The starting design was an 89-residue helical minibinder directed against a DUF4363 family protein from Evansella, or possibly one domain of that protein.

Target sequence: MMERVINSKTAKVLLTIFIIAGISWWHSAAETADNPLSRQADRVMESIDKENWDEAKREVVQLREEFERKRWFMELFGPTEHVTVTRYNLISLVEAVHGENKTESKQLLAKVKGRLNEFVVF

Starting binder sequence: SLESEVFVAPARFAVNQLEKAANRIMASPKRYFLLLRLLIAVADIIIDDIIEDLDDNPDDSEEIKEQKRENLRRAKEIKARIEEYIKNN

Predicted structure:
Amino acid sequence: MMERVINSKTAKVLLTIFIIAGISWWHSAAETADNPLSRQADRVMESIDKENWDEAKREVVQLREEFERKRWFMELFGPTEHVTVTRYNLISLVEAVHGENKTESKQLLAKVKGRLNEFVVF
Amino acid sequence: SLESEVFVAPARFAVNQLEKAANRIMASPKRYFLLLRLLIAVADIIIDDIIEDLDDNPDDSEEIKEQKRENLRRAKEIKARIEEYIKNN
Repeated sequence: MMERVINSKTAKVLLTIFIIAGISWWHSAAETADNPLSRQADRVMESIDKENWDEAKREVVQLREEFERKRWFMELFGPTEHVTVTRYNLISLVEAVHGENKTESKQLLAKVKGRLNEFVVF
Repeated sequence: SLESEVFVAPARFAVNQLEKAANRIMASPKRYFLLLRLLIAVADIIIDDIIEDLDDNPDDSEEIKEQKRENLRRAKEIKARIEEYIKNN
């Protein structure tokens, strides 16, 4: 009988194969998802490049707000420390944009964008 | 002994799948630390299972024992690579 051939150790290994398949599927689904924070960051960069400070100010606040709404998820997936650093850089970015400091705003936004690409977010 | 031989192929396949999943996830620009921590837990299950199987089957041929030891070595190596990746990223 097949039951007599399959012991508990073999059954556990077969279970791990199933779990690995589930993790792989989850990775594939997450890999194909768009990152809405990256798209918003691109809009902010475009406005800063054009020196459209009225638009840049609105857009950077929207980026901060969307980041805060999704922060719990990014922290769940990790890396939590990098999410915290990005949060502080984003706060600084909002201030630089309100000060209409193009050079500082672009530097801070580049740091934020680089980190956003590393996060799992939908 | 049939049970012991039946274990080797599923264990090897599990280690192969673990390696493939780990390599693919670690190659991504995104940091899937949650998924990698789950793979570490899975690796520990596989490792413990292989060790228990080796301990329970001292009468296995040396060929079978060596196959099980190779699966064990690979599983430990994959776990260590995941841990190093998380530490450095």

The binder's first two helices lay along a target helix running from Lys9 to His27, largely hydrophobic in its middle. The loop joining them and the start of the second helix, binder residues 28 to 35, met target Trp26, His27, Glu31, Phe77, Pro79 and Glu118. At the opposite end, acidic binder residues faced target Lys9 and Lys12. All structures described here were modeled, and every binding outcome is a prediction from those models, not a measurement.

The first design combined A14V and I45L. In the binder, Ala14 had rested against target Ile17, and Ile45 against target Thr16. The pair was predicted to be tolerated, and the parent sequence, the best so far, was kept. Both new side chains retained these partners, as might be expected of conservative hydrophobic substitutions.

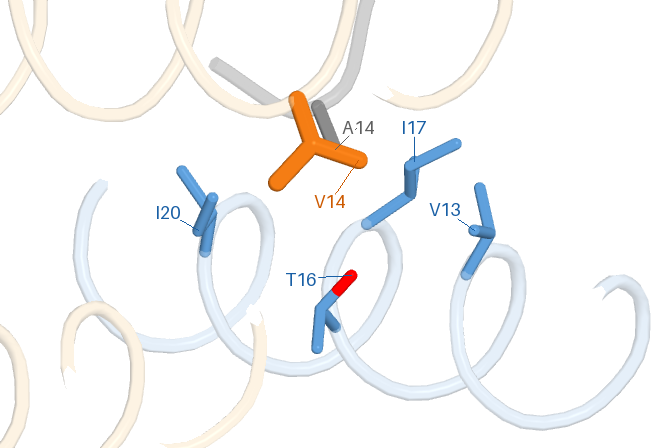
A14V beside target Val13, Thr16, Ile17 and Ile20, with the old side chain gray, the new one orange and target residues blue. These views use one predicted model apiece and draw its polar contacts as dashes; the text counts only contacts that most of the models share.

The next design carried F33M and D49Y. Binder Phe33 had covered target Gly78 and Pro79, with a backbone hydrogen bond to Phe77, while binder Asp49 formed a salt bridge with target Lys12. Predicted affinity was about the same, and neither substitution was kept. Methionine reproduced the phenylalanine's contacts, and the tyrosine's hydrogen bond to target Thr16 may have offset the lost salt bridge.

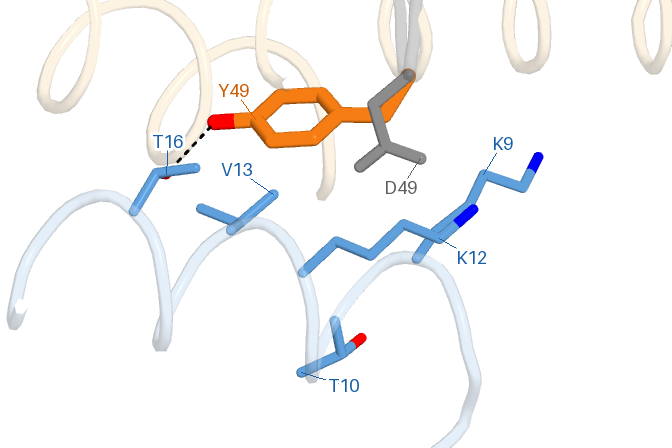
D49Y with target Lys9, Lys12, Val13 and Thr16.

F13A and K30N shortened two binder side chains: Phe13, which lay against target Ile17, and Lys30, which hydrogen-bonded to the backbone of target Ala30. The design came out level with the parent sequence and was set aside. Both new residues only grazed the target, suggesting that the original contacts contributed little.

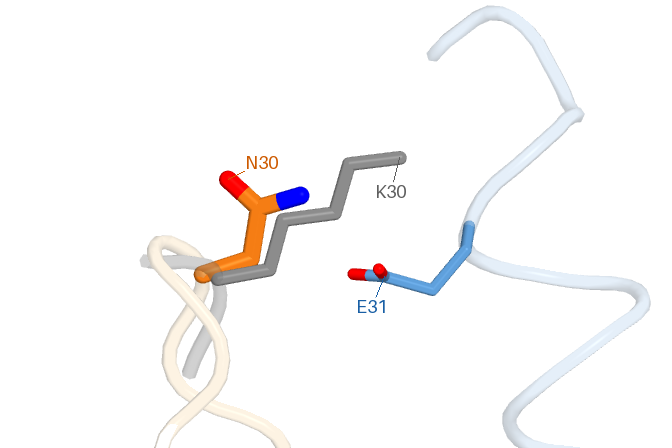
K30N near target Glu31, with the old binder superimposed on the new pose.

P29S replaced a binder loop proline at the fringe of target Asn117 and Glu118. It was predicted to be tolerated but was not adopted. Serine remained just as peripheral, and the loop apparently did not need proline's rigidity.

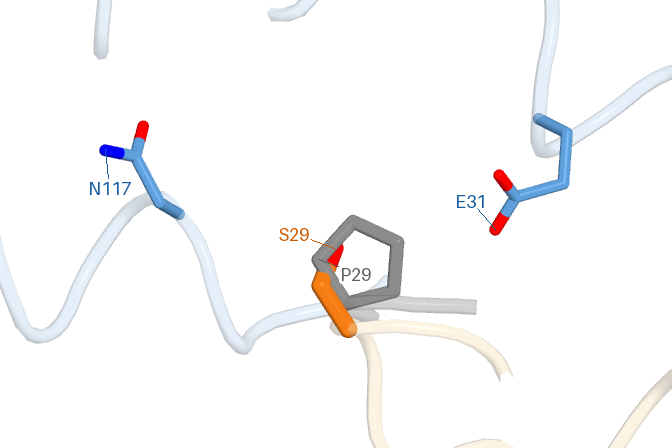
P29S with target Glu31 and Asn117.

R31H, L35A and I45R were then made together. Binder Arg31 had touched target Pro79 and formed a salt bridge with Glu118, binder Leu35 sat among target Ile23, Trp26, His27 and Phe77, and binder Ile45 met target Thr16. Predicted affinity decreased, and the design was dropped. Histidine lost the salt bridge, alanine reached only Trp26, and the new arginine brought positive charge near target Lys12. Any of these could have contributed.

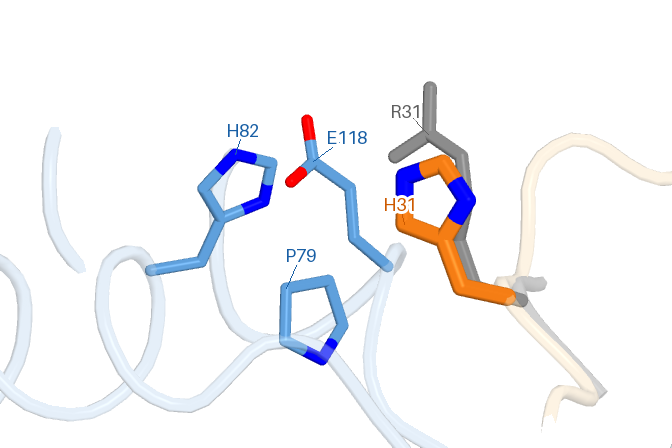
R31H with target Pro79, His82 and Glu118.

Another design paired A14V, at the contact with target Ile17, with R31Y, which replaced the arginine bridging to target Glu118. It was predicted to be advantageous and became the parent sequence. Binder Tyr31 kept a backbone hydrogen bond to Glu118 and lay against target Pro79, Glu118 and, newly, His82. Because A14V had earlier appeared in a neutral pair, the ring was the likelier source of the gain, although this design did not isolate it.

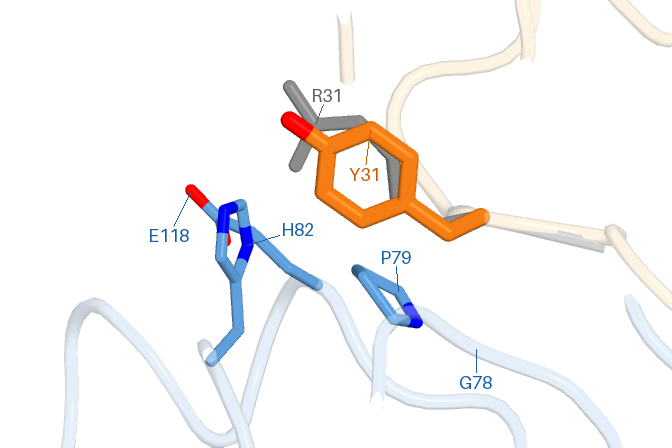
R31Y with target Gly78, Pro79, His82 and Glu118.

D56Q removed the charge from binder Asp56, a salt-bridge partner of target Lys9. Predicted affinity hardly moved, so the aspartate stayed. Glutamine only brushed the lysine. Charge pairs at an interface's edge often add little, because water competes for both partners.

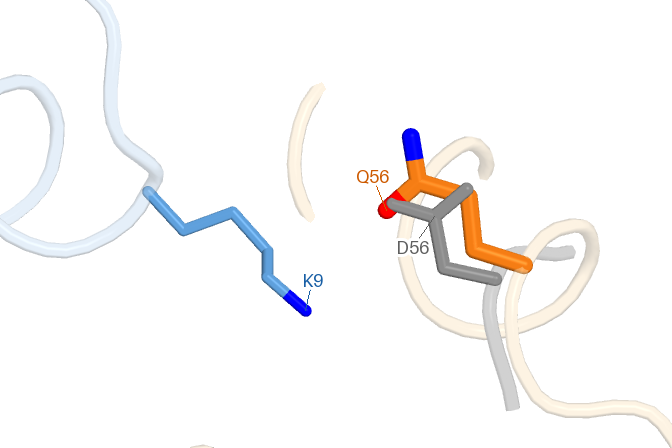
D56Q opposite target Lys9.

F33V placed a small, branched residue where binder Phe33 had covered target Gly78 and Pro79. It came out behind in the prediction and was discarded. Valine preserved the backbone bond to target Phe77 but no longer reached Pro79. Since methionine had maintained that contact in a tolerated design, reach probably mattered more than aromaticity.

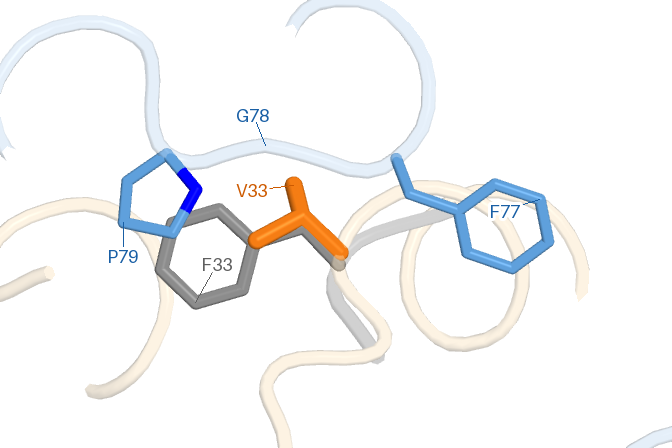
F33V with target Phe77, Gly78 and Pro79.

L18F and I46Y enlarged two marginal binder residues, Leu18 near target Ile20 and Ile46 near target Val13 and Thr16. The combination was predicted to be neutral and was not retained. The phenylalanine still scarcely met Ile20, and the tyrosine made no lasting contact, so the added bulk apparently found little to engage.

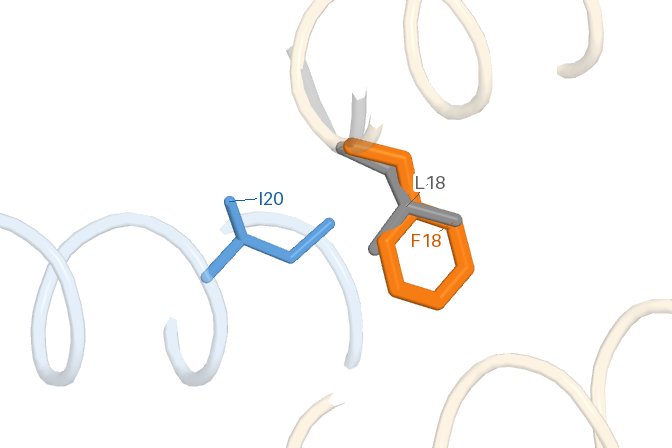
L18F near target Ile20.

The following design contained K30N, Y32H and L35M. Binder Lys30 now lay against target Glu118 and Val120. Binder Tyr32 touched target His27, Ala30, Phe77 and Val120 and hydrogen-bonded to Glu31, while binder Leu35 occupied its site beside target Trp26. The set was predicted to be damaging, and the parent sequence stood. Methionine kept leucine's partners, but histidine, although still bonded to Glu31, lost packing against Ala30 and Phe77. With K30N previously tolerated, the smaller ring was a plausible but unproven cause.

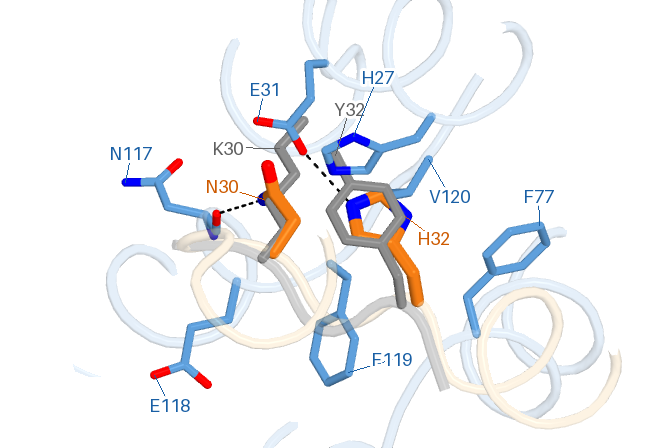
Y32H and K30N with target His27, Glu31, Phe77, Asn117, Glu118 and Val120.

P10Q altered a proline in the binder's first helix that just reached target Val13. The design finished even with the parent sequence in the prediction and was not pursued. Glutamine packed against Val13, but binder Phe7 lost contact with target Lys9, perhaps canceling any benefit.

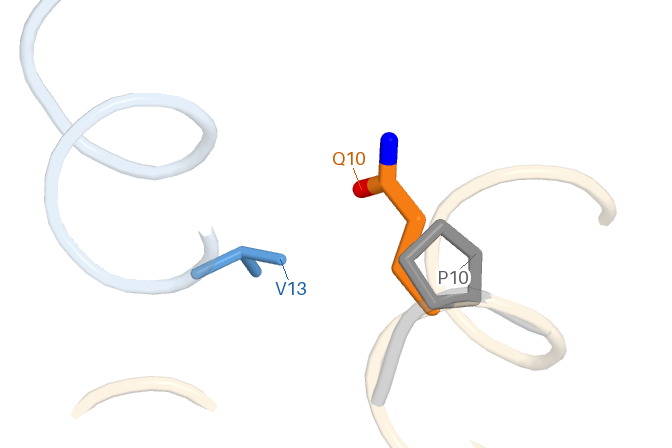
P10Q beside target Val13.

L34M and L35R changed adjacent binder leucines, the first against target Leu76 and Phe77, the second against target Ile23, Trp26, His27 and Phe77. Predicted affinity decreased sharply, and both were rejected. Methionine shifted toward target Trp26, Phe73 and Phe122. Arginine hydrogen-bonded to target His27 and the Phe122 backbone but lost Phe77, and binder Tyr31 and Tyr32 also gave up contacts. The new bonds probably could not repay the cost of placing a charge in hydrophobic surroundings, though the methionine may have shared responsibility.

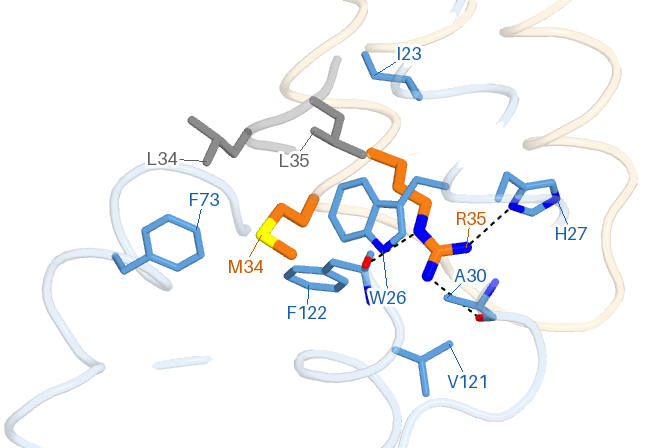
L35R and L34M with target Ile23, Trp26, His27, Phe73 and Phe122.

Y31F and D49S removed the hydroxyl from binder Tyr31, against target Pro79, His82 and Glu118, and the charge from binder Asp49, against target Lys9 and Lys12. They were predicted to be tolerated, leaving the parent sequence unchanged. Serine still touched Lys12, and phenylalanine made all the tyrosine's contacts, implying that the hydroxyl was dispensable.

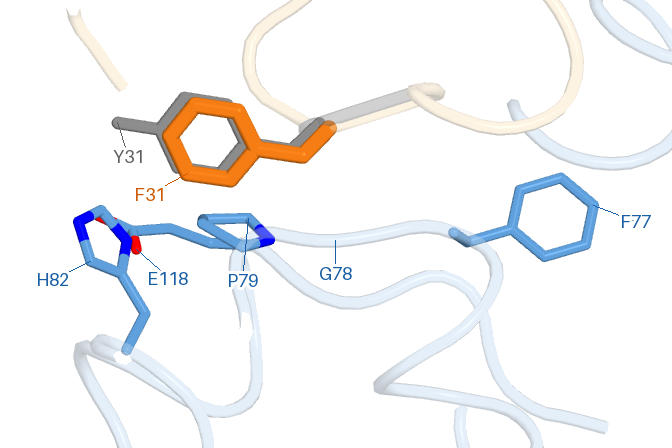
Y31F with target Gly78, Pro79, His82 and Glu118.

Q17E introduced a negative charge at binder Gln17, which lay against target Ile20. Predicted affinity increased, and the substitution was carried forward. Glutamate touched the same isoleucine and formed no new salt bridge with the target, so the contacts did not explain the gain.

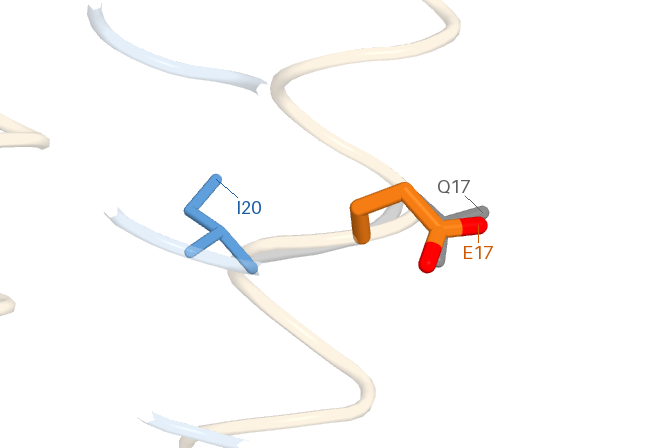
Q17E beside target Ile20.

Y31S exchanged the binder ring lying on target Pro79, His82 and Glu118 for a small polar side chain. It came out far behind in the prediction, and tyrosine was retained. Serine kept the backbone bond to Glu118 but none of the packing. Together with the phenylalanine result, this indicated that the ring's broad surface was what counted.

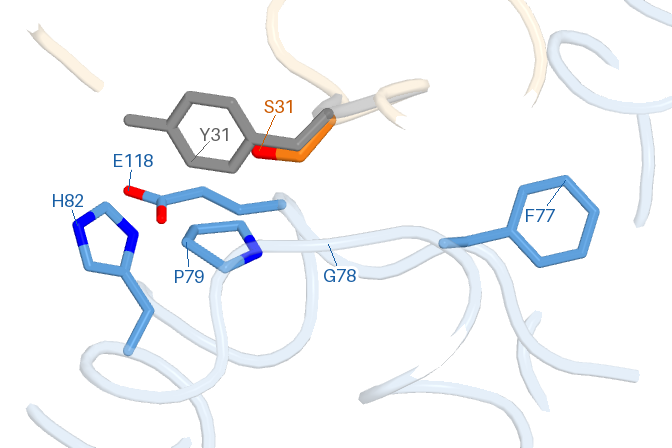
Y31S with target Gly78, Pro79, His82 and Glu118.

D49N neutralized binder Asp49, which in the current parent sequence formed a salt bridge with target Lys12. It was predicted to make little difference and was not kept. Asparagine stayed against target Lys9 and Lys12 and hydrogen-bonded to the Lys9 backbone, again suggesting that this position needed no charge.

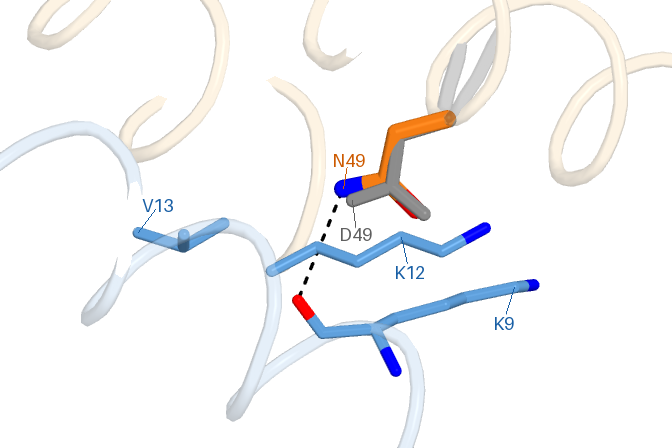
D49N with target Lys9, Lys12 and Val13.

S28F, L35Y and V42D were tested together. Binder Ser28 had hydrogen-bonded to target Glu31, binder Leu35 filled the site beside target Trp26 and Phe77, and binder Val42 lay on target Thr16, Ile19 and Ile20. The design was predicted to be severely damaging and was abandoned. The binder shifted along the target, with Phe28 meeting target Trp25, Tyr35 reaching target Ile20 and Ser24, and Asp42 moving to target Val13 and Ile17. Added bulk, the lost hydrogen bond and a charge on a hydrophobic face could each have disturbed the fit.

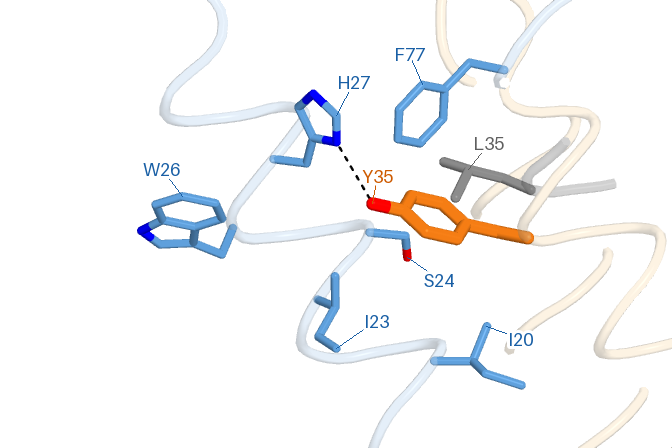
L35Y with target Ile20, Ile23, Ser24, Trp26, His27 and Phe77.

Another combination comprised D49S, R81K and N89A. Binder Asp49 had paired with target Lys12, binder Arg81 in the third helix had no stable target contact, and the binder's terminal Asn89 grazed target Pro79 and His82. This design came out ahead in the prediction and became the parent sequence. None of the new side chains engaged the target appreciably, although binder Tyr31 gained contact with target Gly78 and binder Tyr32 a backbone bond to target Phe77. The effect may have been indirect and could not be assigned to one substitution.

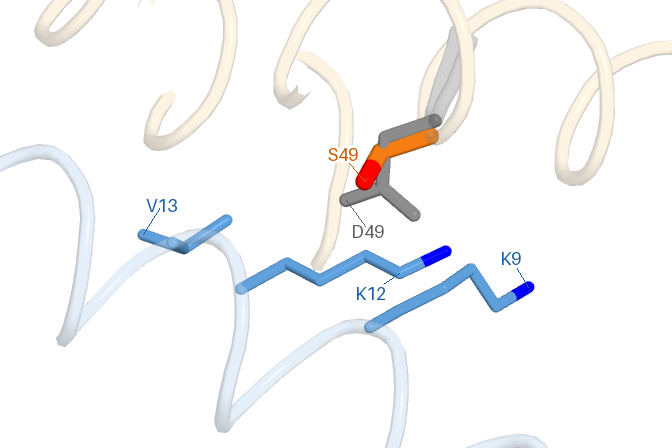
D49S with target Lys9, Lys12 and Val13.

E17Q and E52D restored glutamine at the binder position facing target Ile20 and shortened binder Glu52, now the salt-bridge partner of target Lys12. Predicted affinity decreased, and neither was adopted. Glutamine still touched Ile20, while aspartate hardly reached the lysine. The loss was consistent with the earlier benefit of Q17E, though the broken salt bridge may also have mattered.

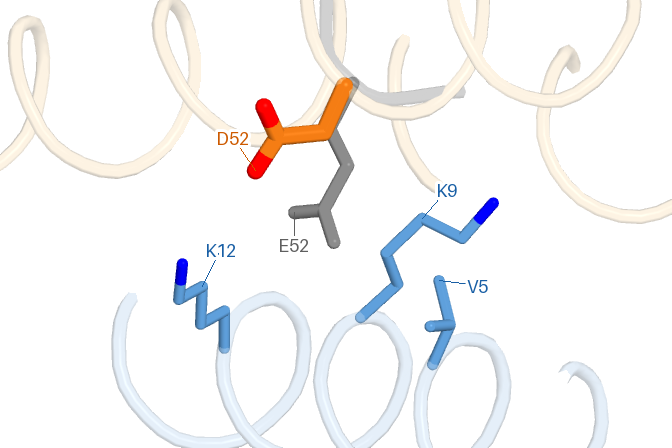
E52D with target Val5, Lys9 and Lys12.

The best design overall thus carried A14V, Q17E, R31Y, D49S, R81K and N89A. It came out far ahead of the starting design in the prediction, with a confidently modeled interface.

Final binder sequence: SLESEVFVAPARFVVNELEKAANRIMASPKYYFLLLRLLIAVADIIIDSIIEDLDDNPDDSEEIKEQKRENLRRAKEIKAKIEEYIKNA

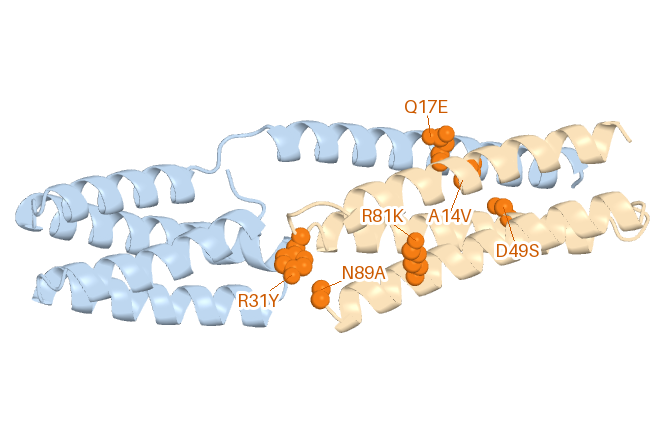
The final complex, with the target pale blue, the binder pale orange and side chains that differ from the start as orange spheres.

For this target, the predictions favored close packing by binder residues 31 to 35, supported by backbone hydrogen bonds. The clearest preferences were an aromatic ring at position 31, against target Pro79, His82 and Glu118, and a side chain at 33 long enough to reach Pro79. Evidence from combined substitutions also favored keeping binder Tyr32 against target His27 and Glu31, binder Leu35 among target Ile23, Trp26 and Phe77, and binder Val42 on the hydrophobic face of the target helix. Glutamate was preferred to glutamine at binder position 17, for no evident structural reason. Near target Lys9 and Lys12, the charges at binder positions 49 and 56 each appeared dispensable, while Glu52 may have been worth keeping. The predictions argued against small residues at 31 and 33 and, less directly, against replacing Leu35 or introducing charge at 35 or 42.